The starting design is a 78-residue minibinder lying against a mostly helical surface of its target, a DUF982 domain-containing protein from Mesorhizobium. All structures and binding effects here are computed estimates, untested by experiment.

Target: MDYLHFFAPVRISRGQGHPVEEVDSVAEAMVFLRKWPTGRRGPVYQCALNCCSAALSGQMSAEEARKAFTGFARITRLLDDDMALPMGSDSMASIHALRR

Starting design: DDDDDDLSFSSATLAVLKLFVFFSELLEEASSSKSSGDRIRKIARGRMKDFRKKASNNPRVRRQFEEFLKSFLEELDQ

Predicted complex (target, then binder):
Amino acid sequence: MDYLHFFAPVRISRGQGHPVEEVDSVAEAMVFLRKWPTGRRGPVYQCALNCCSAALSGQMSAEEARKAFTGFARITRLLDDDMALPMGSDSMASIHALRR
Amino acid sequence: DDDDDDLSFSSATLAVLKLFVFFSELLEEASSSKSSGDRIRKIARGRMKDFRKKASNNPRVRRQFEEFLKSFLEELDQ
């Protein structure tokens, strides 16, 4: 029943032409990380993988794993957040105020 | 060494992973406020110093921490 669900899903954008993916459990994060290109598996990747593994074995919480996976995703530029693509000057100011 | 299929992490490795989680949370906070970068760098330097003391006999674990911290600091410079 509990696949170590995240408190909130981590939204992933791989770039243009790829649909946004939602990762909302430790198991789903592990699937994502196992598909990550071997040549891009640096220290941030390894720590995120290890945090998710620790959560599966009960040494860390699902929330700790979510935070780790989010950090990995942010550093590797995978998060689906509002890119600084202005829709207009008013939109830029409003977007900054609304995203807080 | 022959039984490295053990799924449990050592206490030293867990400490590094807990720090990774902590810095991931700080980076998320910094994304919502540009003025947080200097504070987060100061916190990172203090934790790096503290962790180096605690991991003085475990250079592999210390190196892992320093390498991921470098990535977090580079992200904060954006």

The binder's first helix supplies most contacts, helped by the preceding loop and the third helix. Each step compares swaps in the binder with the parent sequence, the best design so far.

Problem: Loop residue L7 grazes target S57, while D1 and E66 make no lasting contact. Are D1S, L7G and E66A expected to enhance or reduce affinity?

Solution: Expected to do neither, so the parent stays. G7 forms a backbone hydrogen bond to target S57, without evident benefit.

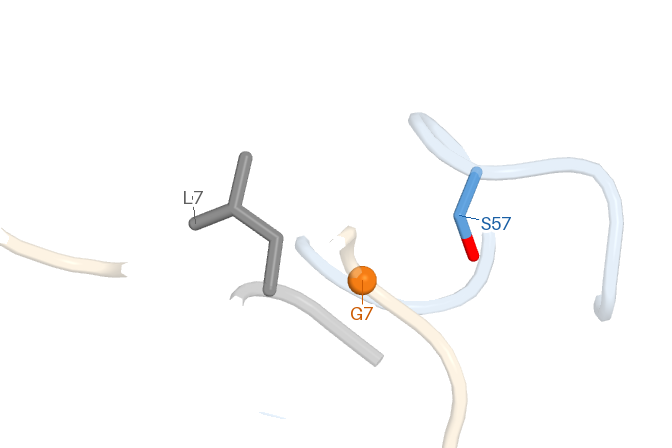
L7G beside target S57, with old side chains gray, new ones orange and target residues blue. Only one of the repeated predictions is pictured each time, with dashes for its possible hydrogen bonds; the text counts only contacts that most of the models share.

Problem: In helix 1, L17 touches target C47, N50, C51 and M60, and S24 skims target K67, A68 and G71. R52 makes no contact. Would L17P, S24M and R52K bind weaker or stronger?

Solution: Weaker, the model predicts. The binder shifts, P17 retains only target N50, and M24 meets target G71 and I75. Proline may distort the helix while sacrificing leucine's reach.

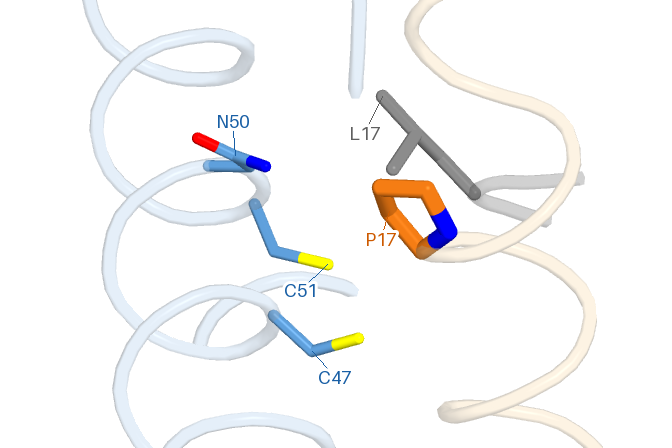
L17P with target C47, N50 and C51.

Problem: Loop residue F9 rests on target N50, S53 and A54, its backbone bonding to target Q59. E25 pairs with target K67, and helix 3's F72 touches target I75. Do F9Y, E25Y and F72Y favor or disfavor complex formation?

Solution: Disfavored, by prediction. Y9 adds a hydrogen bond to target N50, but uncharged Y25 loses the salt bridge, plausibly the greater cost.

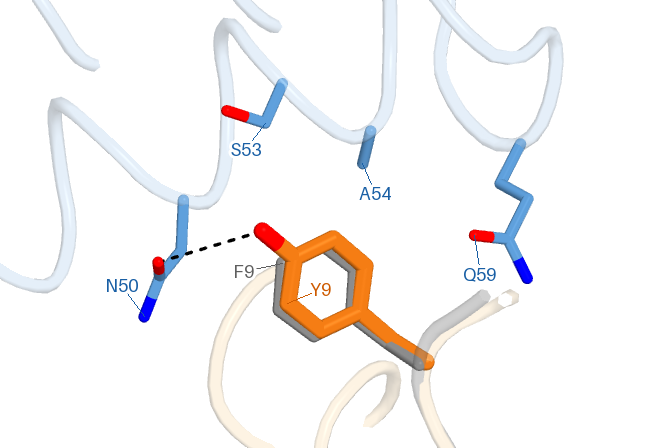
F9Y with target N50, S53, A54 and Q59.

Problem: L17 spans target C47 to M60, V21 touches target E64 and K67, and Q64 touches target C47. Up, down or flat: how do L17V, V21L and Q64K affect predicted binding?

Solution: Down. The binder moves, V17 loses target C51 and M60, L21 trades target K67 for A68, and K64 disengages. Reshaping neighboring hydrophobic side chains probably spoils their fit.

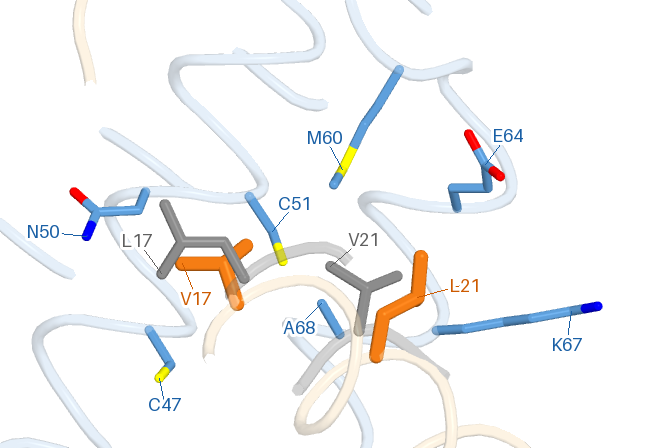
L17V and V21L with target C47, C51, M60 and E64.

Problem: F20 lies against target V44, C47, A48 and A68, adjoining L17's patch. Does the variant with L17V and F20S lose or gain affinity?

Solution: It loses heavily in the prediction, and no reliable placement emerges. Shrinking both residues likely strips the interface's hydrophobic center.

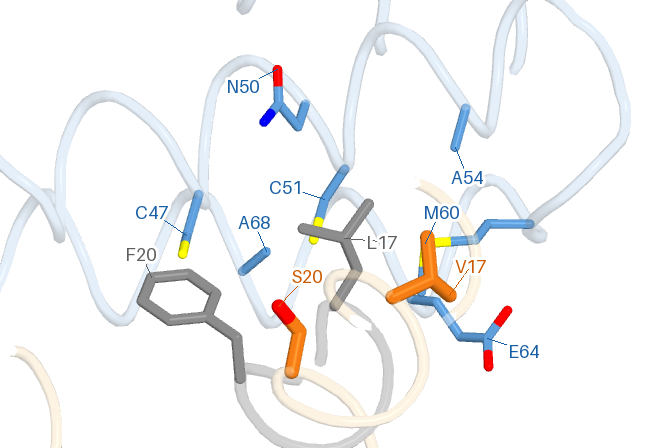
F20S and L17V with target C47, C51, M60 and A68.

Problem: D1 and D4 are off the interface, and E25 forms a salt bridge with target K67. What happens to binding with D1S, D4P and E25D?

Solution: It is predicted to improve, and this becomes the parent sequence. D25 keeps the bridge, while E28 now touches target T70 and pairs with target R74. That added pairing may help, though no swap can be credited alone.

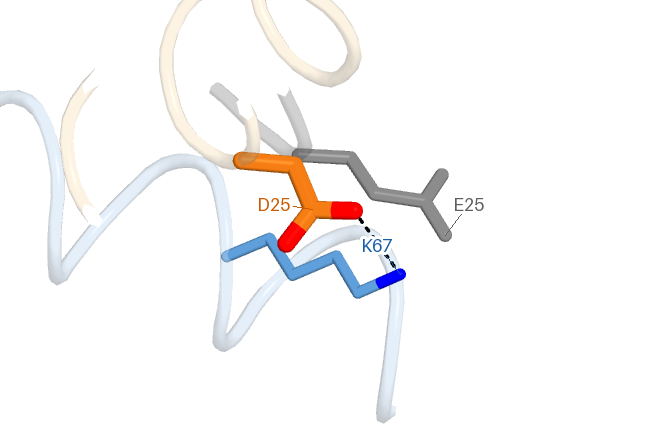
E25D with target K67.

Problem: Loop residue S8 brushes target Q59. In helix 1, L27 contacts target R74 and I75, and S32 grazes target M87. Are S8E, L27W and S32F expected to enhance or reduce affinity?

Solution: Expected to reduce it greatly. E8 meets target Q59, but F32 touches nothing, W27 loses target I75, and E28's bridge disappears. Tryptophan may be too bulky here.

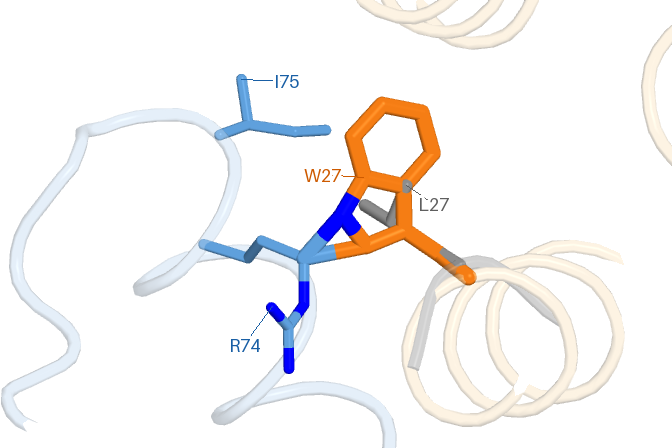
L27W with target R74 and I75.

Problem: F20 covers the patch around target V44, D25 pairs with target K67, and F72 touches target I75. Would F20V, D25E and F72Y bind weaker or stronger?

Solution: Weaker, according to the model. E25 keeps the bridge, but the binder shifts, Y72 only skims the target, and V20 reaches just target C47 and C51. Valine probably cannot replace the ring's broad surface.

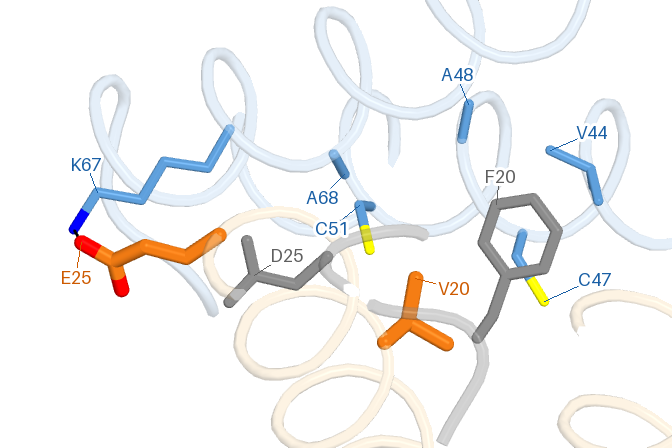
F20V and D25E with target V44, C47, A48 and K67.

Problem: Neither D50 in helix 2 nor terminal Q78 steadily contacts the target in this parent. Do D50E and Q78R favor or disfavor complex formation?

Solution: Favored, by prediction, and both swaps carry forward. E50 stays off the interface, while R78 lies against target R77. Arginines can stack, but their like charges repel, so the contacts do not clearly explain the gain.

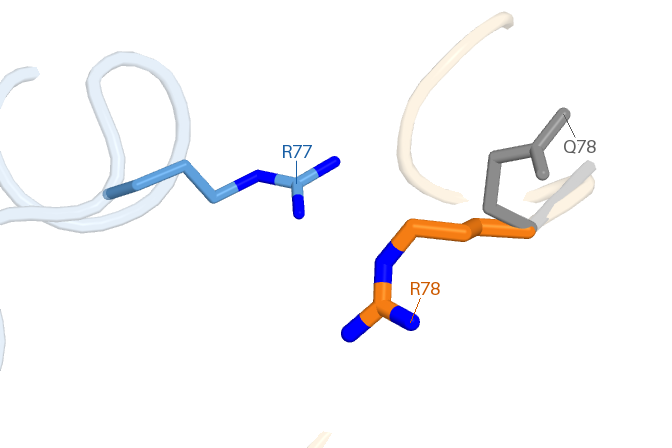
Q78R with target R77.

Problem: Loop residue D2 and helix 3's E74 have no lasting target partner. Up, down or flat: how do D2N and E74A affect predicted binding?

Solution: Flat, so the parent stays. Neither replacement engages the target, suggesting these charges matter little.

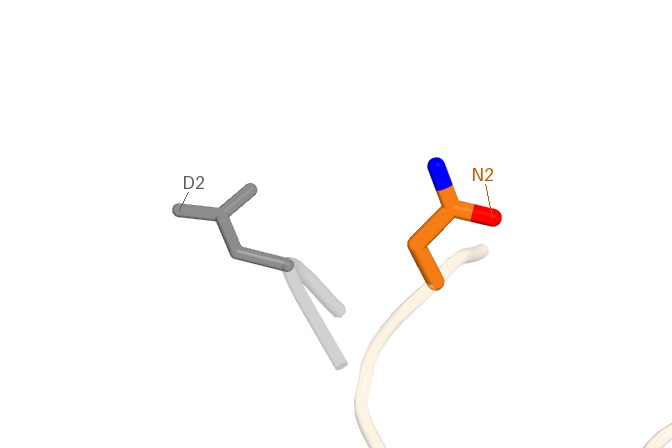
D2N, with no target residue close enough to draw.

Problem: L17 and F20 flank target C47, and V21 touches target E64 and K67. Does the variant with L17M, F20R and V21A lose or gain affinity?

Solution: A large loss is predicted, with no trustworthy bound arrangement. Putting charged arginine against a nonpolar patch is a likely cause.

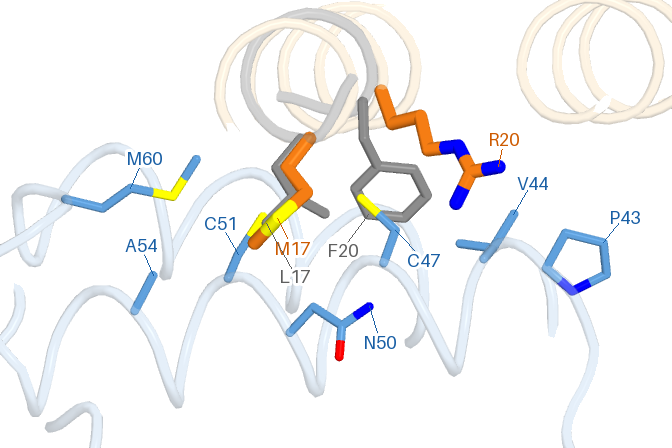
F20R and L17M with target V44, C47, C51 and M60.

Problem: F9 sits on target N50, S53 and A54, and S24 lightly touches the surface around target G71. What happens to binding with F9W and S24M?

Solution: Predicted binding gets weaker. W9 adds contact with target Q59, and M24 reaches target G71 and I75, but binder F72 loses that isoleucine. Methionine may crowd out helix 3.

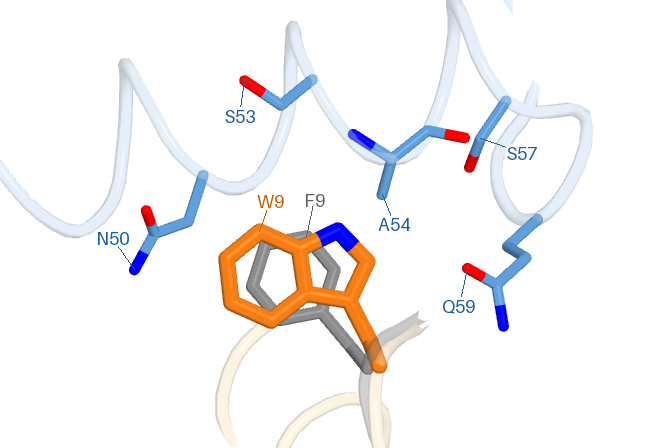
F9W with target N50, S53, A54 and Q59.

Problem: S24 skims target G71, and helix 3's F68 touches target C47. Are S24M and F68L expected to enhance or reduce affinity?

Solution: Expected to reduce it sharply. L68 moves to target P43 and V44. M24 again meets target I75, which binder S71 and F72 both lose, consistent with crowding.

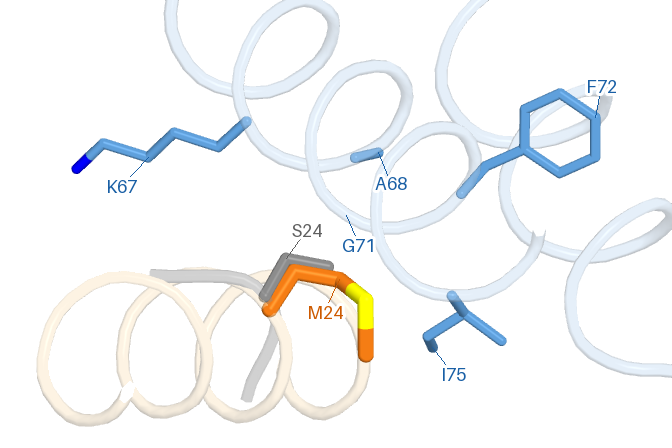
S24M with target A68, G71 and I75.

Problem: L14 contacts target Q59 and M60, L17 target C47 and C51, and F72 target I75. Would L14V, L17K and F72H bind weaker or stronger?

Solution: Much weaker in the model, which finds no dependable docking. Burying lysine's charge at position 17 is probably costly, though all these swaps reduce hydrophobic surface.

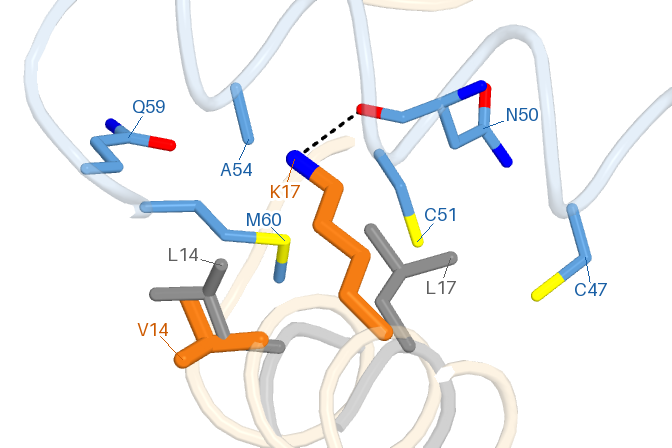
L17K and L14V with target C47, C51, Q59 and M60.

Problem: K18 touches target M60 and pairs with target E64, V21 contacts target E64 and K67, and S24 skims target G71. Do K18S, V21N and S24W favor or disfavor complex formation?

Solution: Strongly disfavored, by prediction. S18 loses the bridge, and N21 keeps only target K67. W24 meets target C47, A68, G71 and F72, but the binder shifts and F20 loses most of its patch, perhaps displaced by tryptophan.

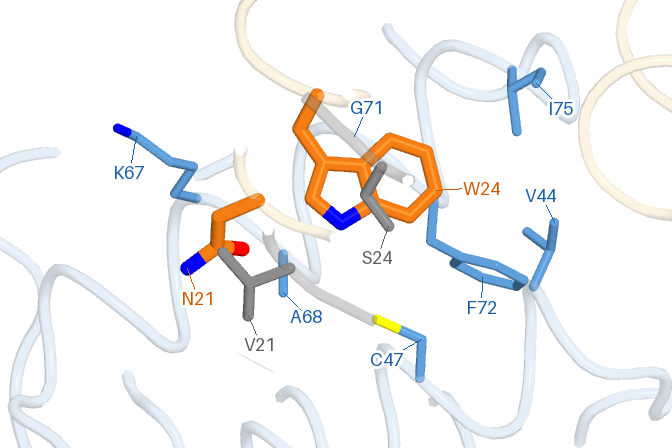
S24W and V21N with target C47, K67, A68 and G71.

Problem: L17 bridges target C47, N50, C51 and M60, and R78 rests against target R77. Up, down or flat: how do L17V and R78Y affect predicted binding?

Solution: Far down. The binder shifts, V17 loses target C47, K18's contacts suffer, and Y78 merely brushes target R77. Valine again seems too short to span leucine's patch.

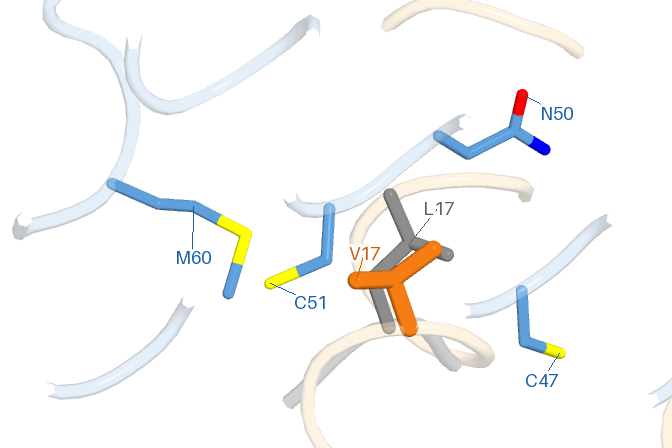
L17V with target C47, N50, C51 and M60.

Problem: F68 touches target C47, and R78 touches target R77. Does the variant with F68I and R78E lose or gain affinity?

Solution: It is predicted to lose substantially. I68 keeps target C47, but S71 leaves target I75, and E78 never pairs with target R77 despite its opposite charge. These modest changes do not fully explain the drop.

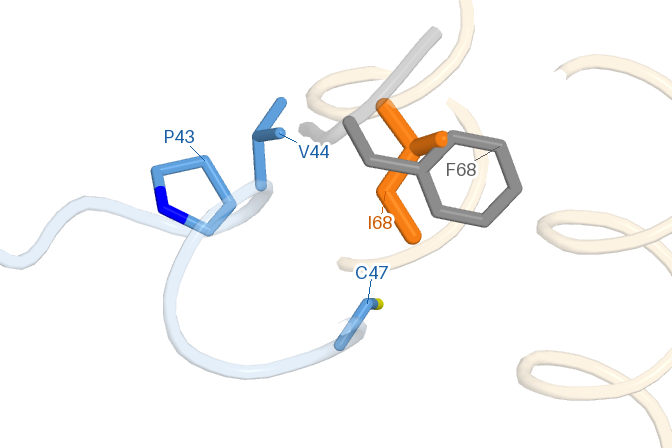
F68I with target P43, V44 and C47.

The best design overall carries D1S, D4P, E25D, D50E and Q78R. It is predicted to bind better than the start, with a confidently modeled interface.

Final design: SDDPDDLSFSSATLAVLKLFVFFSDLLEEASSSKSSGDRIRKIARGRMKEFRKKASNNPRVRRQFEEFLKSFLEELDR

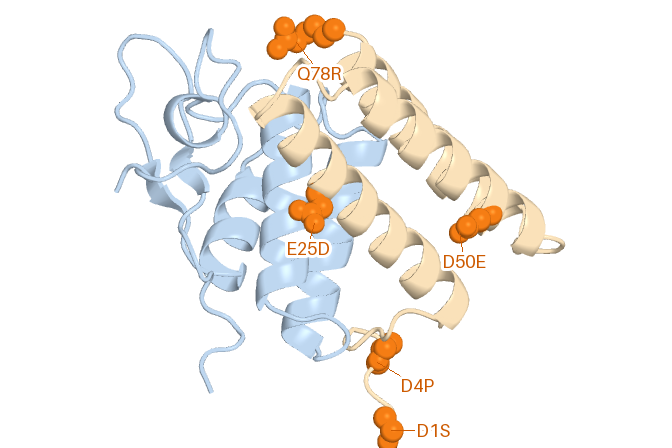
The final complex, target pale blue and binder pale orange, with side chains that differ from the start as orange spheres.

Because swaps came in groups, individual preferences remain inferences. The predictions favor a hydrophobic center, with binder L17 spanning target C47, C51 and M60, and binder F20 covering target V44, A48 and A68. Around it, they favor keeping the binder's F9, L14, V21, L27, F68 and F72, plus a small residue at 24, facing target G71.

At the edges, they favor complementary charges: binder K18 for target E64, D25 for target K67, E28 for target R74 and E75 for target R77. Binder R78 also belongs to the best design, for unclear reasons. The changes to avoid are shortening, charging or kinking the center at binder positions 17 and 20, and adding bulk at 24 or 27, where new contacts come with the loss of existing ones.